# Substitutions in a helical minibinder against a Schleiferia thermophila UPF0235 protein

The starting design was an 85-residue helical minibinder that laid its first two helices against strands and loops of the target, UPF0235 protein DES35_101767 from Schleiferia thermophila. All structures and outcomes here came from prediction, not from measurement.

Target: MIWINDAIIMTVKIEAKPNSRKNIIEVVDDFTLKVRIASPPVEGRANKVLIEYLSEIFEISKSKIHLIKGQSSKIKWIKIDLEEDEYRTKIEKIRNHHR

Starting design: SEEADRDREASVTIIAGLVGQAFYFKRHGAPERHIESARRALLMMVADVRDNEEFRGRVRALLEAAAARPELKGLFREVLRALEQ

The predicted pose of the binder on its target:
Amino acid sequence: MIWINDAIIMTVKIEAKPNSRKNIIEVVDDFTLKVRIASPPVEGRANKVLIEYLSEIFEISKSKIHLIKGQSSKIKWIKIDLEEDEYRTKIEKIRNHHR
Amino acid sequence: SEEADRDREASVTIIAGLVGQAFYFKRHGAPERHIESARRALLMMVADVRDNEEFRGRVRALLEAAAARPELKGLFREVLRALEQ
């Protein structure tokens, strides 16, 4: 009701680890993800691979995923342009499939 | 500088998201640790903007609107106090 009329910004904290053999995601809570990135720890490349992977996993365009803060840090803050209920559905799908 | 303002803008965006997430956690009955995590992050992020009155003012308005709602009034008033230090 009141909450539904105020669209929230889907701001997601990413704990990123490059140098992985595969891209792996773990849902810590609805707005905190641990992501192992299949990329060398070169800032521009790892961030690009991260966004591509998130686009794949959330099944949304890369244009809806914005790295807001933490470009050079293992702790990153991402904005995802999804409505709350759609975001929640995506997160539950990820949680259930261990992706 | 423009770089500092971009960083403050990023912090404002994150603060807005954390406010919404705190309400989300409250309405969905999330464990208290999730609300506590949002609180700690909010306290950290307001430190990024309180040294610039334009950004501080924008965050003040956001937190005042959030504190006008009853669900987490105490939390947002605490963050407001930290913003105004």

On binder helix 1, Ile14 sat against target Ile68, Lys69 and Trp77, while Gln21 hydrogen-bonded to the backbone of target Thr11. Binder Phe23, Tyr24 and Phe25 met target Trp3, Ile8 and Phe31, respectively. Binder Asp7, Ser11 and Asp48 made polar contacts with target Lys69.

## R27I

R27I was predicted to be tolerated, with no clear gain. On helix 1, Arg27 had leaned against target Trp3, and isoleucine met neighboring Ile4 instead, apparently an even trade. The starting design remained the parent sequence.

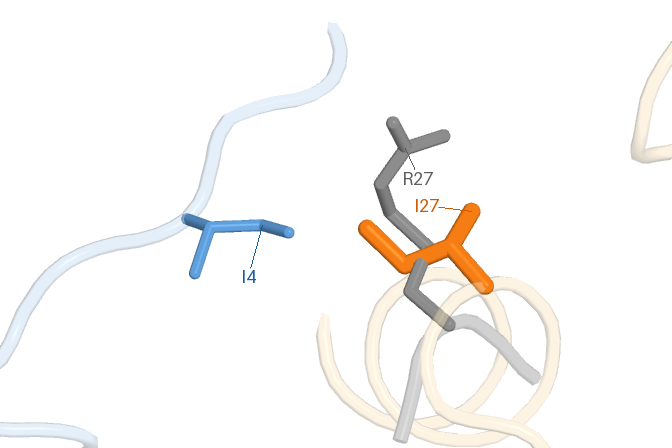
R27I beside target Ile4, with the old side chain in gray, the new one in orange and the target in blue. Each close-up shows one of several predicted models, with close polar atoms joined by dashes; the text follows the consensus of the predictions, so the two can differ.

## R27M and D48E

Predicted affinity hardly moved with R27M and D48E, and neither was kept. Met27 lost target Trp3, and Glu48 on helix 2 only grazed target Lys69, where aspartate had formed a salt bridge. Neither original contact seemed essential in this pose.

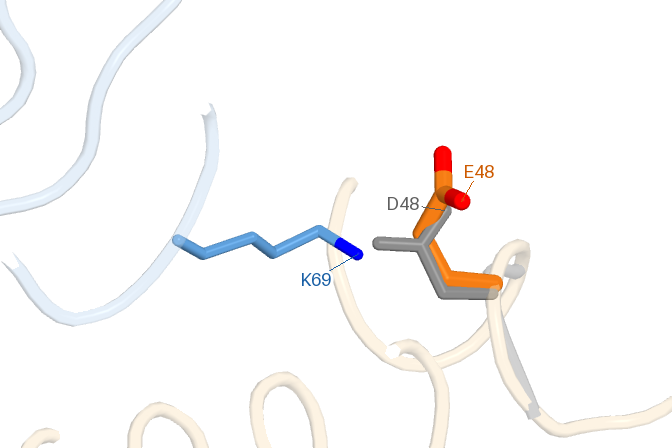
D48E with target Lys69.

## G20L and Y24F

The calculation was indifferent to G20L with Y24F, so the parent sequence stood. On helix 1, Leu20 reached target Ile2, whereas glycine had skimmed Trp3 and Ile8. Phe24 retained tyrosine's contacts with target Ile8 and Glu84, suggesting that the hydroxyl contributed little in this arrangement.

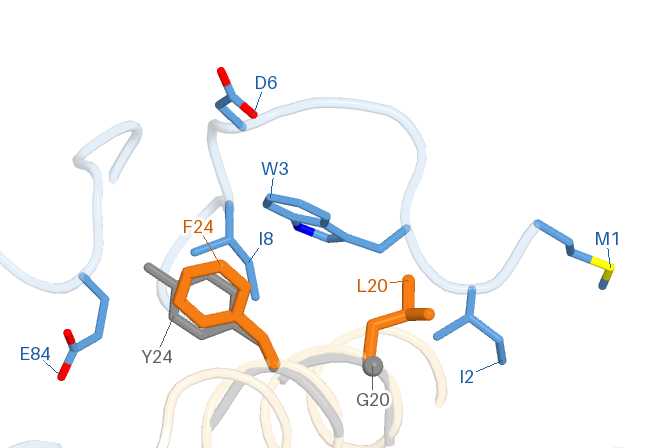
G20L and Y24F with target Ile2, Trp3, Ile8 and Glu84.

## I14A and F25R

Together, I14A and F25R were predicted to be severely damaging and were dropped. Ala14 gave up the nonpolar contacts with target Ile68, Lys69 and Trp77. Arg25 stayed against target Phe31 and gained a salt bridge to Glu84, but brought its positive charge near target Arg88. Lost packing, repulsion or both could have been responsible.

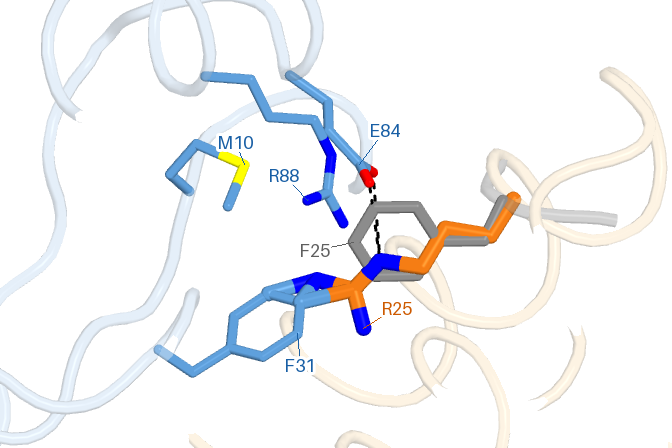
F25R with target Phe31, Glu84 and Arg88.

## T13Q

T13Q left predicted affinity about level and was not retained. Both threonine and glutamine merely brushed target Ile68 and Lys79 from helix 1, so the longer polar side chain apparently found no useful partner.

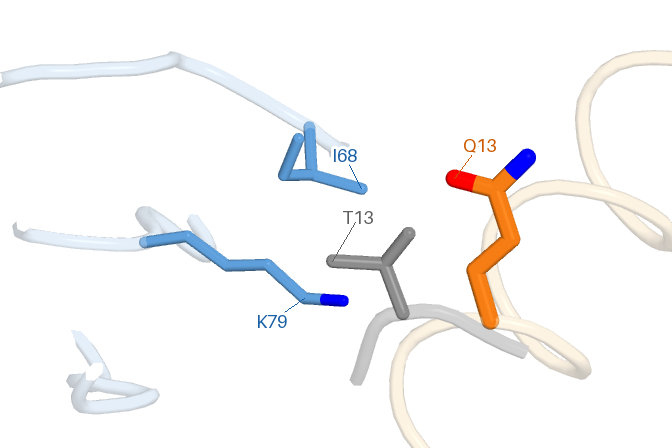
T13Q with target Ile68 and Lys79.

## Q21R and V79I

Predicted affinity rose with Q21R and V79I, and both entered the parent sequence. Arg21 kept the hydrogen bond to the target's Thr11 backbone, added another to the Phe31 backbone and lay against that residue. Position 79, on helix 4, had no stable target contact before or after, making arginine the likelier contributor, although it was not tested alone.

The pose also shifted. Binder Leu18 now met target Trp77, Tyr24 hydrogen-bonded to target Arg88, and Arg27 formed a salt bridge with target Glu84.

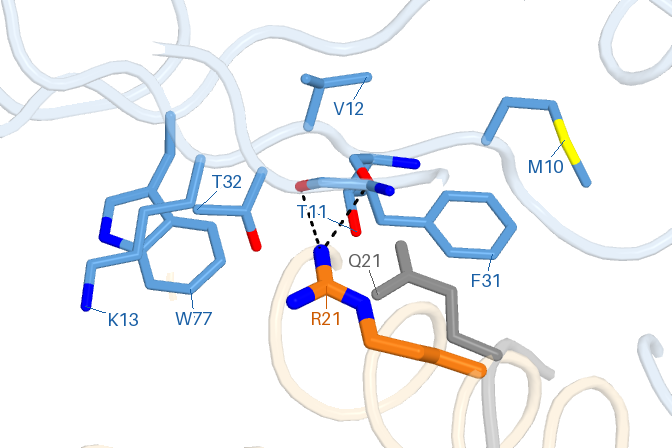
Q21R with target Thr11, Phe31 and nearby residues.

## A66Q

A66Q was neutral in the calculation and was set aside. On helix 3, alanine had only skirted target Ile4, and glutamine remained similarly peripheral to Trp3 and Ile4.

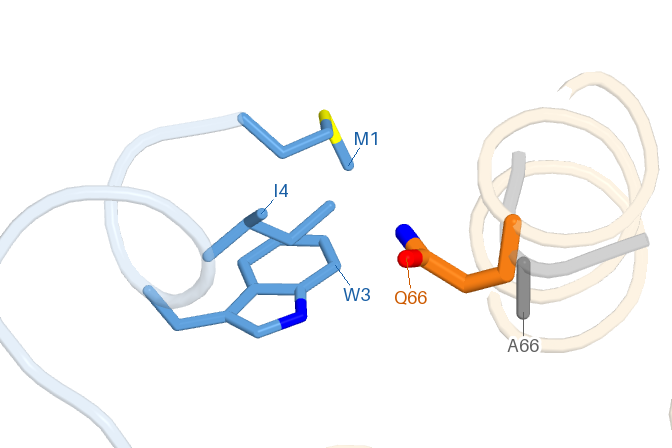
A66Q with target Met1, Trp3 and Ile4.

## T13I and R33S

The pair T13I and R33S was predicted to be advantageous and was carried forward. Thr13 by now rested against target Ile68, and isoleucine preserved that contact, plausibly as a better hydrophobic match. Neither arginine nor serine at position 33, on helix 2, engaged the target consistently. The contacts did not establish which substitution helped.

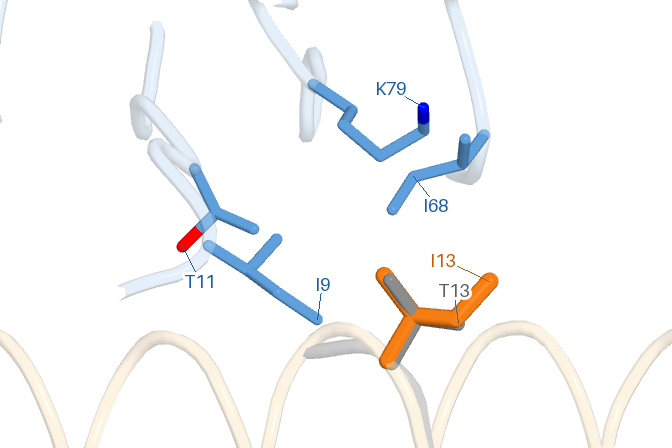
T13I with target Ile9, Thr11, Ile68 and Lys79.

## A16I and R27N

Predicted affinity fell sharply with A16I and R27N, so neither was adopted. On helix 1, Ile16 reached target Ile2 and Ile9, where alanine had made only marginal contact, but Asn27 lost the salt bridge to target Glu84. Binder Tyr24, His28 and Met45 also lost their packing against target Asp30, Arg88 and Trp77, respectively.

Arg27 had been replaceable before the pose shifted, and its new charge pairing may have made it more important. Alternatively, the bulk at position 16 may have disturbed the fit.

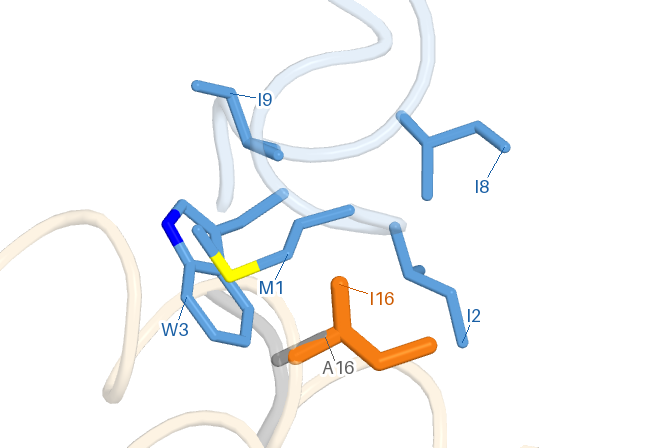
A16I with target Ile2, Ile9 and their neighbors.

## I14T

The calculation strongly disfavored I14T, and isoleucine stayed. Threonine held on to target Trp77 but lost Ile68 and Lys69. This single substitution suggested that the patch needed a sizable hydrophobic side chain, consistent with the earlier design containing Ala14.

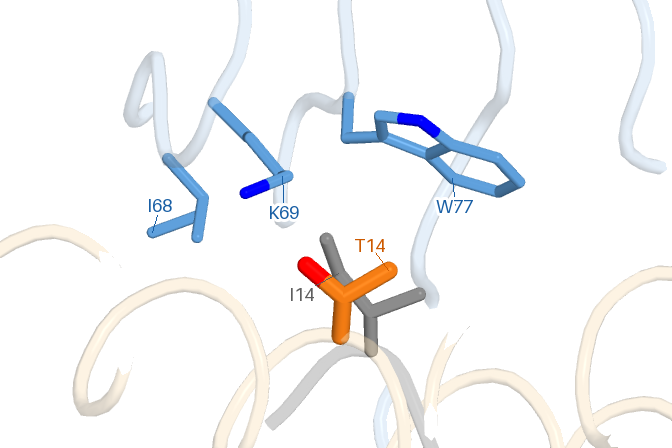
I14T with target Ile68, Lys69 and Trp77.

## S37R

S37R was favored by the calculation and joined the parent sequence. Serine on helix 2 had made no lasting target contact, whereas arginine formed a salt bridge with target Asp29 and lay against Thr32. Its length and positive charge probably let it reach an acidic site that serine could not use.

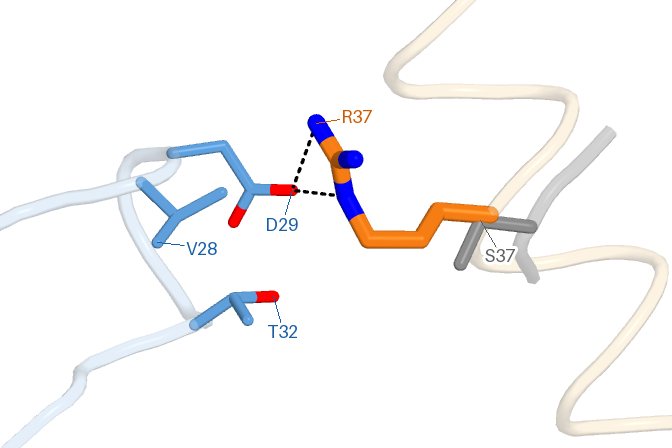
S37R with target Val28, Asp29 and Thr32.

## G20N and R21Y

The design carrying G20N and R21Y suffered a large fall in predicted affinity and was discarded. Asn20, like glycine, made only glancing contacts. Tyr21 preserved the hydrogen bond to the target's Thr11 backbone and the contact with Phe31, and added Met10. The contacts therefore did not explain the fall, though losing arginine's charge or crowding position 20 might have contributed.

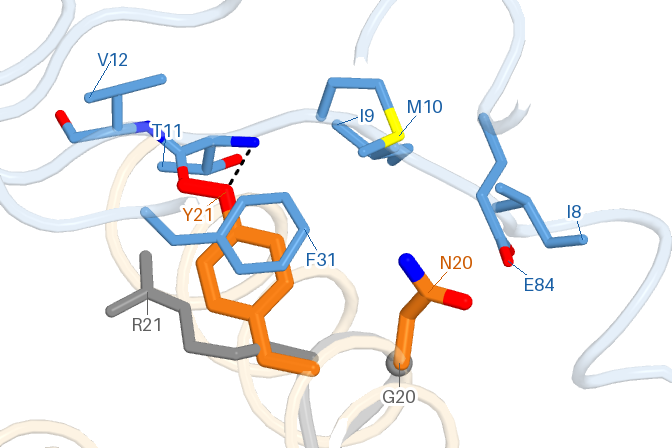
G20N and R21Y with target Met10, Thr11, Phe31 and Glu84.

## F25L

F25L was predicted to be highly damaging, leaving the parent sequence unchanged. Phe25 had covered target Asp29 and Phe31, but leucine scarcely reached Phe31. Packing also disappeared between binder Tyr24 and target Asp30, and between binder His34 and target Asp29. Hydrophobicity alone seemed insufficient without the broad aromatic ring.

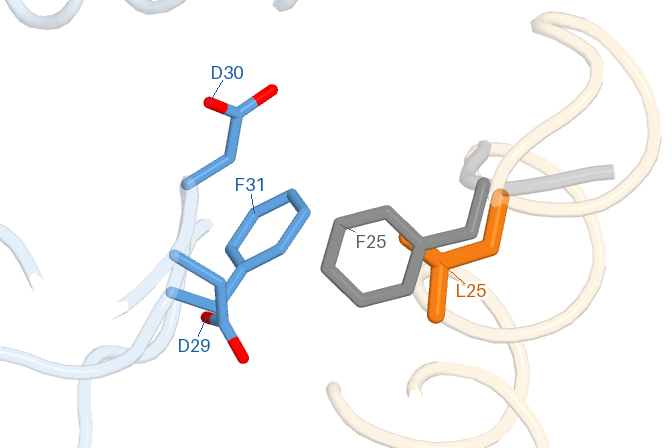
F25L with target Asp29, Asp30 and Phe31.

## F23Y and Y24F

Combining F23Y with Y24F was heavily disfavored by the calculation, and both were left behind. Tyr23 lost phenylalanine's contact with target Trp3. Phe24 remained against target Phe31, Glu84 and Arg88 but lacked the hydroxyl for hydrogen bonds to Asp30 and Arg88. Those bonds had been absent when Y24F was tolerated earlier, which could explain the difference, although F23Y might also have caused the fall.

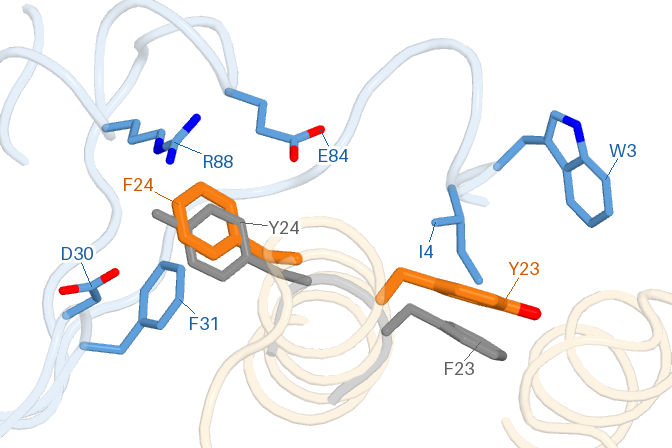
F23Y and Y24F with target Trp3, Asp30, Phe31 and Arg88.

## L62G

L62G was predicted to be tolerated, without a benefit, and was not kept. Removing leucine from helix 3 left only slight contact with target Trp3, while binder Ala65 picked up target Met1. The leucine contact appeared dispensable, though glycine generally destabilizes helices.

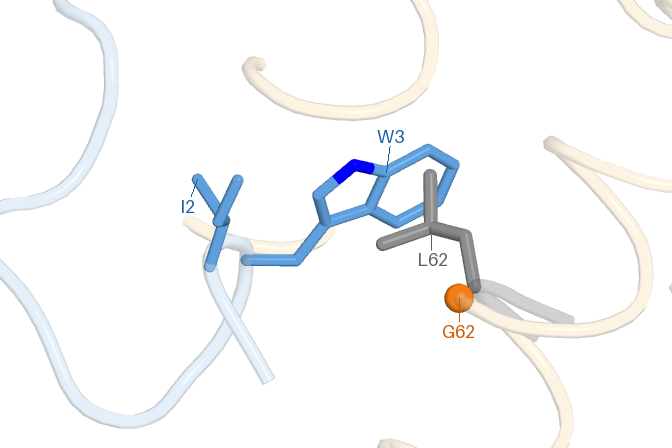
L62G with target Ile2 and Trp3.

## A65L

With A65L, predicted affinity was essentially unchanged, and the parent sequence stood. This helix 3 position exchanged a faint contact with target Trp3 for a faint one with Met1, apparently burying little of the larger side chain.

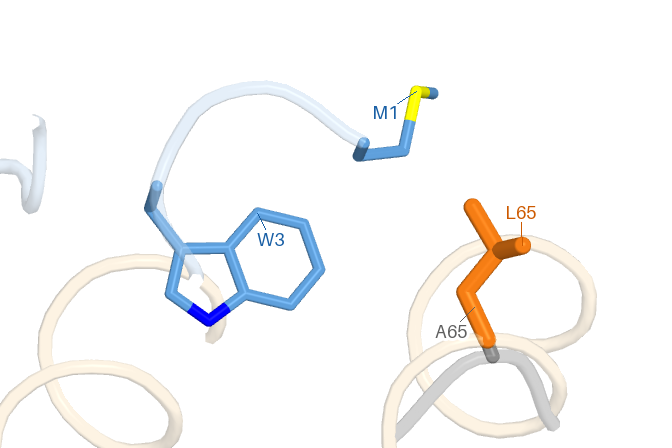
A65L with target Met1 and Trp3.

## The final design and what the target favored

The best design carried T13I, Q21R, R33S, S37R and V79I. Its predicted affinity was far above that of the starting design, and its interface was modelled with confidence.

Final design: SEEADRDREASVIIIAGLVGRAFYFKRHGAPESHIERARRALLMMVADVRDNEEFRGRVRALLEAAAARPELKGLFREILRALEQ

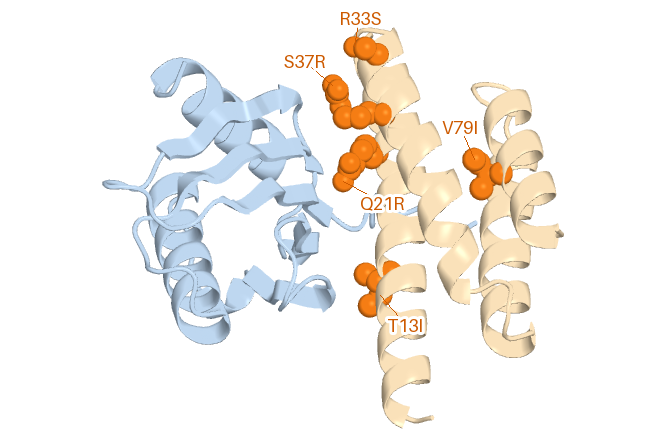
The final complex, with the target in pale blue, the binder in pale orange and the substituted side chains as orange spheres.

The predictions favored an interface carried mainly by binder helix 1. The clearest preferences were for hydrophobic Ile14 against target Ile68, Lys69 and Trp77, aromatic Phe25 against target Asp29 and Phe31, and, from helix 2, a long, positive Arg37 beside target Asp29.

Paired substitutions gave less certain support to nonpolar Ile13 beside target Ile68, Arg21 at the target's Thr11 backbone, and Phe23 against target Trp3. After the pose shifted, they also pointed to keeping the Tyr24 hydroxyl for target Asp30 and Arg88, and the Arg27 charge for target Glu84.

The calculation argued against shrinking binder position 14 or removing the ring at 25 and, more tentatively, against enlarging position 16 or placing positive charge near target Arg88. Substitutions on helix 3, near the target's N-terminus, offered no predicted gain.